Biochemist: The target is a DUF4279 domain-containing protein from Paenibacillus, and the binder is a nanobody, numbered sequentially along its chain.
Target sequence: MSLLSGACSLLIRGEGLDKESIDNNLKITHTGYIIKGQSIKHSKITAPKDVWTYEMKFQQDEKPSTVLRNLIMKLIPVKNYLYDDKFEDICIRMYLQSEWAQMYFDLSAAIIKVLAELNIRFEVSILSWGGVQE
Starting nanobody: EVQLVESGGGVVQPGGSLRLSCAASGSIDDFEGEAWYRQAPGKQRELVALILWNGRTRSADSVKGRFTISRVNAKDTVYLQMNSLRPEDTALYYCYMALSDVIEPLPYWGQGTLVTVSS

In silico complex, binder last:
Amino acid sequence: MSLLSGACSLLIRGEGLDKESIDNNLKITHTGYIIKGQSIKHSKITAPKDVWTYEMKFQQDEKPSTVLRNLIMKLIPVKNYLYDDKFEDICIRMYLQSEWAQMYFDLSAAIIKVLAELNIRFEVSILSWGGVQE
Amino acid sequence: EVQLVESGGGVVQPGGSLRLSCAASGSIDDFEGEAWYRQAPGKQRELVALILWNGRTRSADSVKGRFTISRVNAKDTVYLQMNSLRPEDTALYYCYMALSDVIEPLPYWGQGTLVTVSS
Repeated sequence: MSLLSGACSLLIRGEGLDKESIDNNLKITHTGYIIKGQSIKHSKITAPKDVWTYEMKFQQDEKPSTVLRNLIMKLIPVKNYLYDDKFEDICIRMYLQSEWAQMYFDLSAAIIKVLAELNIRFEVSILSWGGVQE
Repeated sequence: EVQLVESGGGVVQPGGSLRLSCAASGSIDDFEGEAWYRQAPGKQRELVALILWNGRTRSADSVKGRFTISRVNAKDTVYLQMNSLRPEDTALYYCYMALSDVIEPLPYWGQGTLVTVSS
């Protein structure tokens, strides 16, 4: 596989989020939490909202679609909670990092159907270093 | 905001050496990686060398064996050692760093430092 790294994540944004309540209702322990106004890393950019994050990193040779499937299957039993009014934004993010300019992944029709049932935004974030094999 | 400052460019004869430096204004411990790109007049910007968070490096075939990227985290600085320089290495060289962010990667570019290889 040509990917250097990647992850699928559930991201929840809002003001005054209760991270323990979100964990309990989702049956998922967050992997990261950012409070509104907190500085992001070593930048002067501050977080405009609270952000609750559950990140599933790709293991060696693991297909992105497999990790996405595992994440969305955890969410189906609790999908009605994803529509909580306190969540100003909620999405599933697939992050892909590649050494190469050209990269590939696919999603089965079954996965796409489950994403549609969850009825939340899906986004792909790509970091390509732009290498070209000659 | 992290800012990148390149230095070490200049005029050098063919066969000579230069060492480019890219100093970050903040810690680079959390970066996904760092790279040097170059752009010659009338050409597209191209990847020259890459160093990842785990220390793995890659170089473009055109500079392999001649250019070496390195990183000194204690100085928040990335270097490009350029040996056996050729006229075709003449270009504006840019430092690039990708900050790991739980929300999304944040790219940082330097202003560039000019390398001219001529007699």
Every structure, gain, loss and neutral result discussed here is a computational estimate, not a measurement. The first variant has two edits: Asp30 to His in CDR1, where Asp30 lies against the target's Lys41, and Leu106 to Pro in CDR3, where Leu106 makes only slight contact with the target's Ile45. What happens?

Structural biologist: Predicted binding is far weaker, so the starting design remains the running best. The model doesn't settle on a reliable pose, which leaves no new contacts to read. One likely factor is that His30 gives up a negative charge facing Lys41, but the two edits can't be separated.

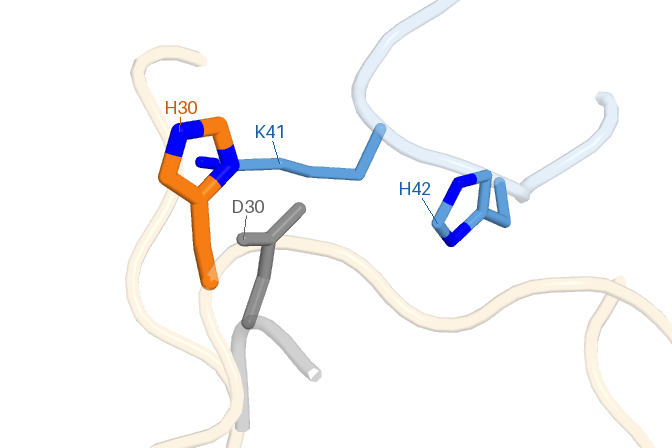
Asp30 to His near the target's Lys41 and His42, with the old side chain gray, the new one orange, target residues blue, and the variant laid onto the earlier design's pose. These views use one predicted model apiece and draw its polar contacts as dashes; a bond that most other predictions lack is treated as absent in the text.

Biochemist: Next, Leu99 to Tyr, alone. Leu99 is in CDR3 and rests on the target's Lys41. What does a larger, aromatic side chain do there?

Structural biologist: The predicted effect is positive, and Tyr99 is carried forward. It keeps Lys41 and also reaches His42. Nearby, the binder's Asp30 now forms a salt bridge with Lys41, and Tyr108 hydrogen-bonds to the backbone of His42. Contacts from Ser27, Val102 and Pro105 are lost, so the gain probably comes from a better-held Lys41 and His42 corner.

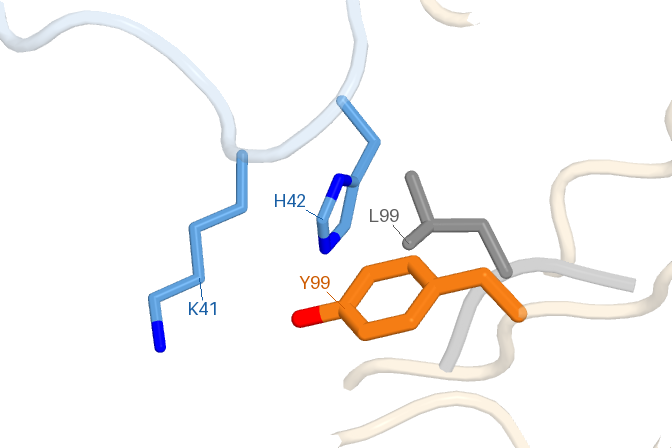
Leu99 to Tyr beside the target's Lys41 and His42.

Biochemist: Two CDR3 edits now go onto that running best: Ser100 to Tyr and Ile103 to Leu. Ser100 lies against the target's Tyr95. Ile103 sits on Ile40, and its backbone hydrogen-bonds to Arg93.

Structural biologist: Predicted affinity increases again, and both edits are kept. Tyr100 stays against Tyr95 and adds a hydrogen bond to Arg93. Leu103 holds Ile40 and gains Ala47, though its backbone bond to Arg93 disappears. Tyrosine's ring and polar hydroxyl plausibly suit the Tyr95 and Arg93 pair, but the edits came together, so neither earns sole credit.

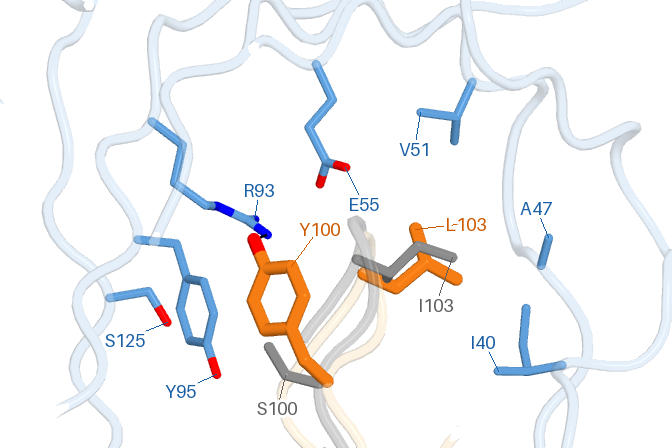
Ser100 to Tyr and Ile103 to Leu, with the target's Ile40, Ala47, Val51, Glu55, Arg93, Tyr95 and Ser125.

Biochemist: What about Arg56 to Phe in CDR2? Arg56 only grazes the target's Leu4.

Structural biologist: The predicted effect is neutral, so the running best stands. Phe56 is just as marginal, grazing Leu4 and Glu99. A side chain at the rim, with little contact before or after, would be expected to matter little.

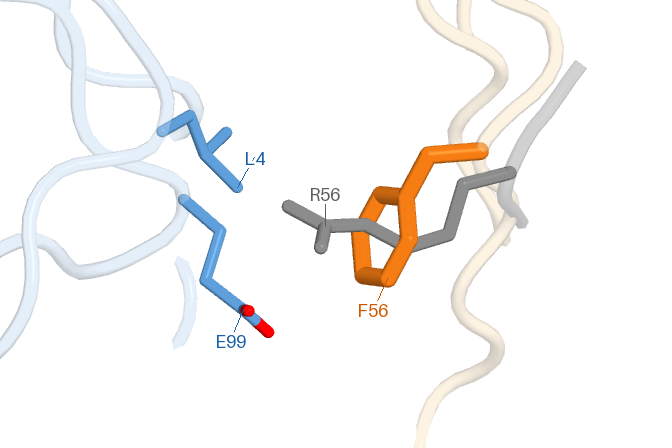
Arg56 to Phe near the target's Leu4 and Glu99.

Biochemist: Then Glu104 to Tyr, in CDR3. Glu104 has no lasting contact with the target in the running best.

Structural biologist: Predicted affinity is essentially unchanged, and the edit isn't adopted. Tyr104 does find the target's Ile40 and Ile45, while the binder's Glu1 loses its contact with Lys44. New contact at this position seems to bring no net benefit.

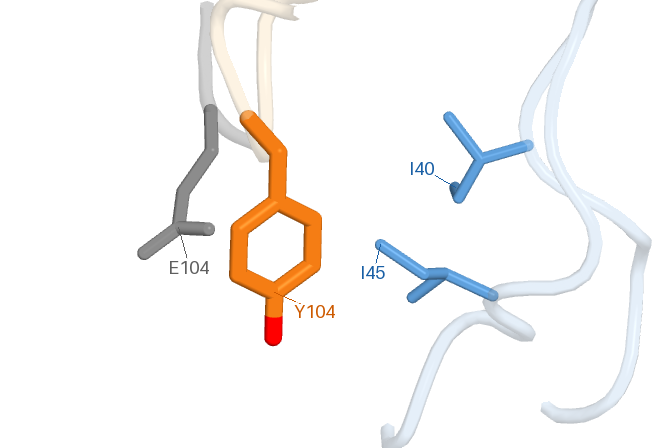
Glu104 to Tyr beside the target's Ile40 and Ile45.

Biochemist: Now a pair facing the target's Trp129: Ala35 to Gly in CDR1 and Leu50 to Phe in CDR2. Ala35 rests on Trp129, and Leu50 touches both Trp129 and Glu99.

Structural biologist: The pair is computed to be unfavorable, so neither edit is kept. Phe50 retains both of Leu50's contacts, but Gly35 hardly meets Trp129, and the binder's Tyr37 loses its hydrogen bond to that residue's backbone. Losing alanine's small nonpolar surface may contribute, though the edits weren't tested apart.

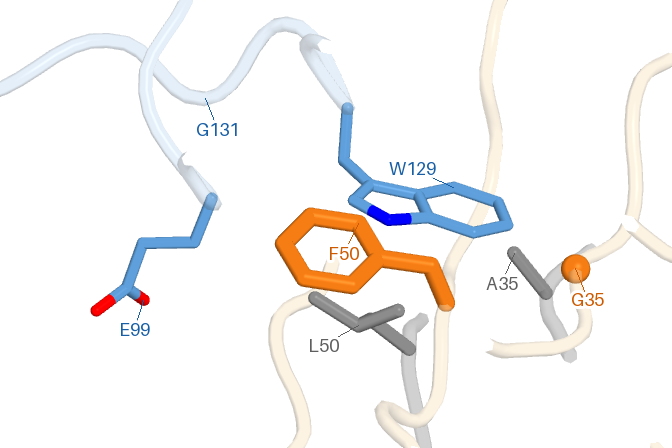
Ala35 to Gly and Leu50 to Phe near the target's Glu99, Trp129 and Gly131.

Biochemist: A triple follows: Leu50 to Ile and Arg56 to Lys in CDR2, plus Leu103 to Phe in CDR3. Leu103 currently sits on the target's Ile40 and Ala47.

Structural biologist: Predicted binding is weaker, and the running best is unchanged. Yet there are gains: Phe103 spreads over Ile34, Ile40, Ala47, Pro48 and Val51, and Lys56 forms a salt bridge with Glu99. Against that, Ile50 drops Glu99, while Ala35 and Tyr37 lose their contacts with Trp129. Weaker engagement of Trp129 may outweigh the gains, but no single edit can be blamed.

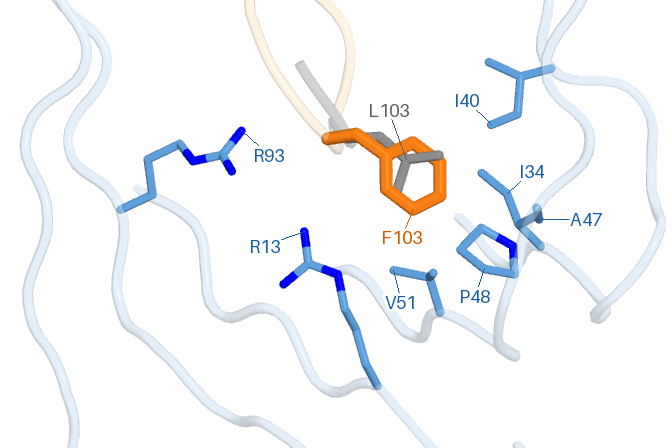
Leu103 to Phe with the target's Arg13, Ile34, Ile40, Ala47, Pro48, Val51 and Arg93.

Biochemist: Tyr96 to Asp is a single CDR3 edit. Tyr96 lies against the target's Trp129.

Structural biologist: Predicted affinity decreases sharply, and Tyr96 stays. No dependable pose emerges. With only one edit, the inference is fairly direct: a small, charged side chain is a poor substitute for an aromatic one against Trp129.

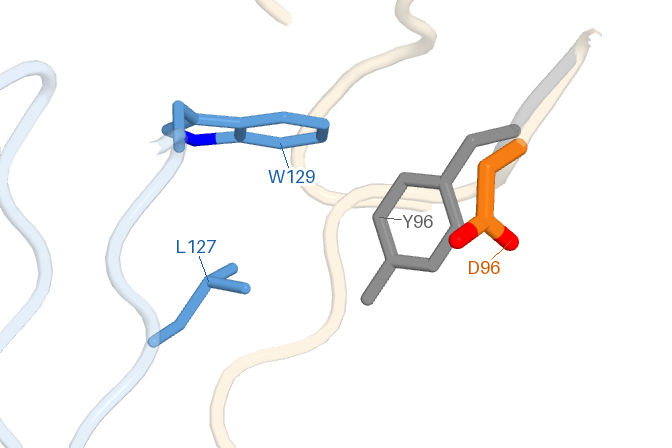
Tyr96 to Asp near the target's Leu127 and Trp129, with the variant laid onto the earlier design's pose.

Biochemist: Next come Phe31 to Gln and Gly33 to Phe in CDR1, with Pro105 to Tyr in CDR3. Phe31 packs against the target's His42, Gly33 brushes Trp129, and Pro105 brushes Ser125.

Structural biologist: The predicted effect is strongly negative, so all three are dropped. The pose is unreliable, and the cause can't be assigned. A bulky Phe33 where glycine sits close to Trp129 is one plausible problem.

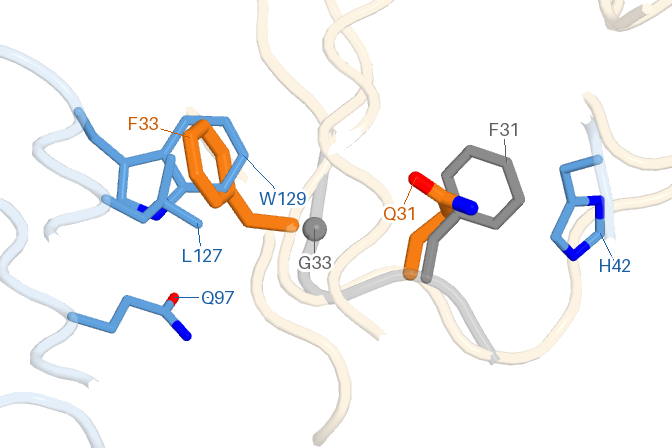
Phe31 to Gln and Gly33 to Phe near the target's His42, Gln97, Leu127 and Trp129, with the variant laid onto the earlier design's pose.

Biochemist: Another triple: Gly33 to Ala in CDR1, Leu52 to Phe in CDR2 and Tyr108 to Trp in CDR3. Leu52 touches the target's Leu4 and Trp129, and Tyr108 hydrogen-bonds to the backbone of His42.

Structural biologist: Predicted binding is much weaker, and the running best holds. Again, the model gives no trustworthy pose. Trp108 lacks tyrosine's hydroxyl, which may cost the His42 bond, but the other two edits could matter as much.

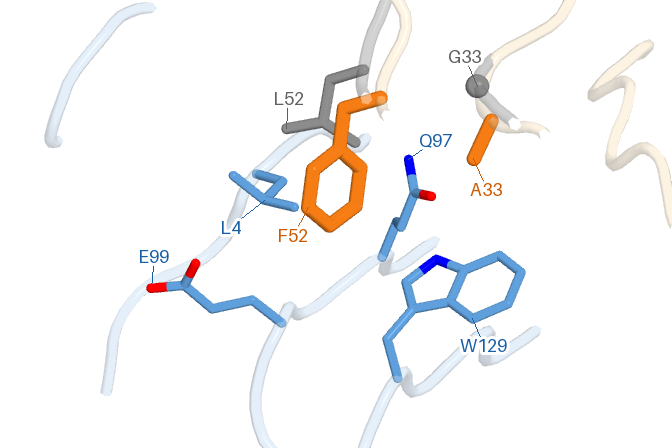
Gly33 to Ala and Leu52 to Phe near the target's Leu4, Gln97, Glu99 and Trp129.

Biochemist: Consider Ser27 to Leu in CDR1 with Asp101 to Tyr in CDR3. Ser27 skims the target's His42, and Asp101 skims Ile40 and Arg93.

Structural biologist: This pair is computed to be highly unfavorable and isn't kept, even though both new side chains find partners. Leu27 packs on His42 and makes a backbone hydrogen bond to it, and Tyr101 covers Ile34 and Ile40. Meanwhile Asp30 and Phe31 lose His42, and Ala35 loses Trp129. Those losses point the right way, but the contacts don't fully explain so large a drop.

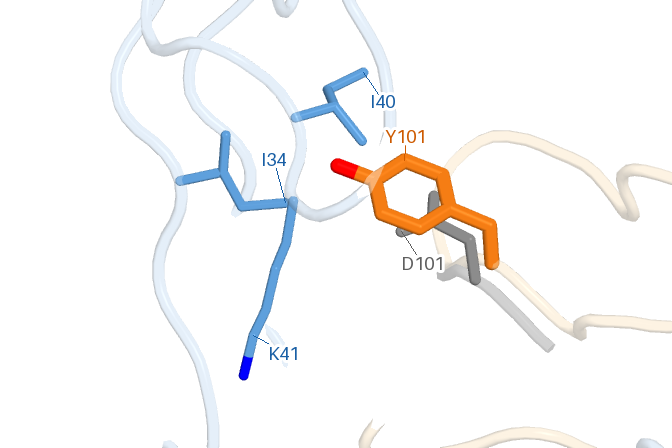
Asp101 to Tyr beside the target's Ile34, Ile40 and Lys41.

Biochemist: And Leu52 to Tyr in CDR2 with Ala98 to Phe in CDR3? Ala98 nestles against the target's Leu127 and Trp129.

Structural biologist: Predicted affinity falls steeply, leaving the running best in place. The pose is not credible enough to interpret. Both edits add bulk beside Trp129, so crowding is a reasonable suspicion, though not one the model shows.

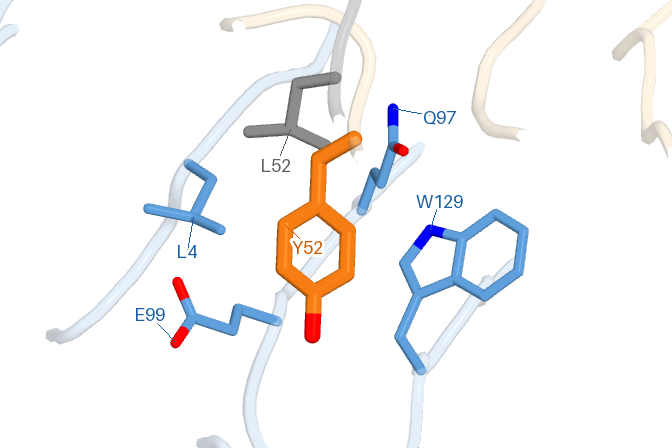
Leu52 to Tyr near the target's Leu4, Gln97, Glu99 and Trp129.

Biochemist: The next triple has Phe31 to Tyr and Glu34 to Ser in CDR1, and Leu103 to Ile in CDR3, which restores the starting residue there. Phe31 packs on the target's His42, and Glu34 just grazes Trp129.

Structural biologist: Predicted binding is far stronger, and all three edits are carried forward. Ile103 keeps Ile40 and Ala47 and adds Pro48. Tyr31 has no lasting target contact, but Asp30 now packs on His42, and the backbone of Glu1 bonds to that of His42. Ser34 still only grazes Trp129; removing a charge beside that aromatic ring may help. The edits weren't separated, so the credit is shared.

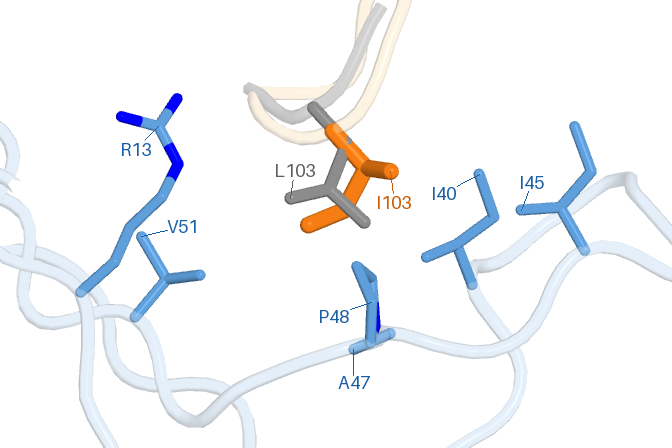
Leu103 to Ile with the target's Arg13, Ile40, Ile45, Ala47, Pro48 and Val51.

Biochemist: Leu106 to Phe is next, alone. In the running best, this CDR3 leucine rests on the target's Ile40 and Ser43.

Structural biologist: The predicted effect is strongly negative, and Leu106 remains. The whole pose shifts: Phe106 moves to Ile45, while Glu1 and Asp30 lose their contacts with His42. Phenylalanine is probably too large for leucine's place.

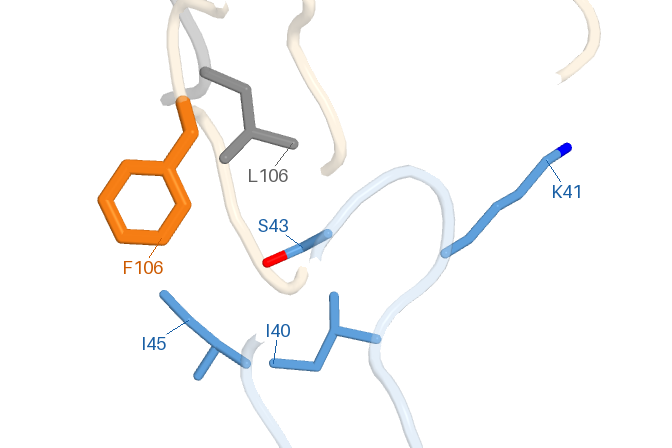
Leu106 to Phe near the target's Ile40, Lys41, Ser43 and Ile45.

Biochemist: Glu104 to Tyr returns, now on the newer running best, where Glu104 packs on the target's Ile45.

Structural biologist: This time predicted affinity decreases, and Glu104 stays. Tyr104 turns to Ser125 instead of Ile45, Val102 loses Leu11, and Ile103 loses Ala47. The same edit was neutral earlier, so its effect appears to depend on the surrounding residues; here, lost nonpolar contact may be the reason.

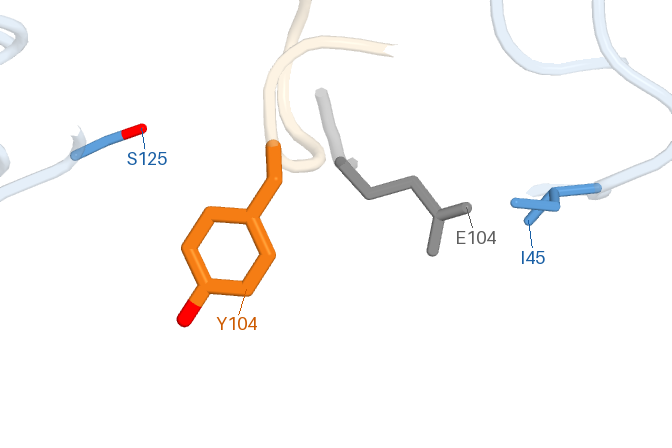
Glu104 to Tyr near the target's Ile45 and Ser125.

Biochemist: What if Glu104 to Tyr is joined by Val102 to Pro? Val102 packs on the target's Leu11, and its backbone hydrogen-bonds to Arg93.

Structural biologist: Predicted binding is much weaker, and the running best survives. Pro102 keeps the backbone bond but trades Leu11 for Thr53. Tyr104 touches Ile40 and Ile45, while Asp30 loses its packing on His42 and Glu32 loses Tyr95. Glu104 to Tyr alone was less harmful, so Pro102 seems to add to the penalty, though the contacts don't show clearly why.

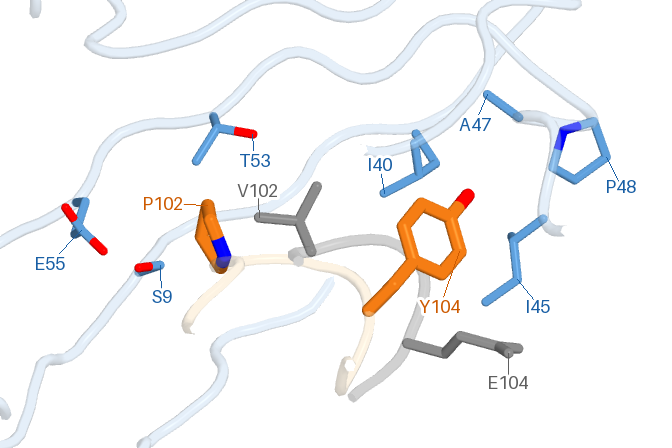
Val102 to Pro and Glu104 to Tyr with the target's Ser9, Ile40, Ile45, Ala47, Pro48, Thr53 and Glu55.

Biochemist: Which design finishes best, and what does this target want from a binder?

Structural biologist: The best is the variant that brought in Tyr31, Ser34 and Ile103, on top of Tyr99 and Tyr100. Its predicted binding is far stronger than the starting design's.
Final nanobody: EVQLVESGGGVVQPGGSLRLSCAASGSIDDYEGSAWYRQAPGKQRELVALILWNGRTRSADSVKGRFTISRVNAKDTVYLQMNSLRPEDTALYYCYMAYYDVIEPLPYWGQGTLVTVSS

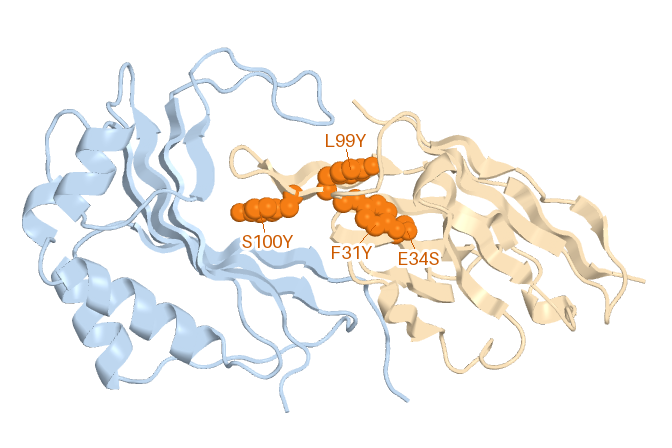
The whole final complex, with the target pale blue, the binder pale orange, and side chains that differ from the start as orange spheres.

Structural biologist: The predictions favor a snug, mostly nonpolar surface around the target's Trp129: Ala35, Leu50, Leu52 and Ala98, with aromatic Tyr96 and a hydrogen bond from Tyr37. Asp at 96 is clearly disfavored; trimming 35 or enlarging 33, 52 or 98 appeared only in losing combinations. At the target's Lys41 and His42, they favor Tyr99, with acidic Asp30 and the hydroxyl of Tyr108 in support. Tyr100 suits Arg93 and Tyr95, though it was tested only alongside another edit. Against Ile40, Ala47 and Pro48, a medium-sized nonpolar residue fits at 103, and leucine is preferred at 106, where phenylalanine is disfavored. Arg58 pairs its positive charge with Glu99. Position 56 tolerates change, while Tyr104 offers no gain. One untested concern is the binder's Asp61, which sits close to the target's Glu134, like charge near like.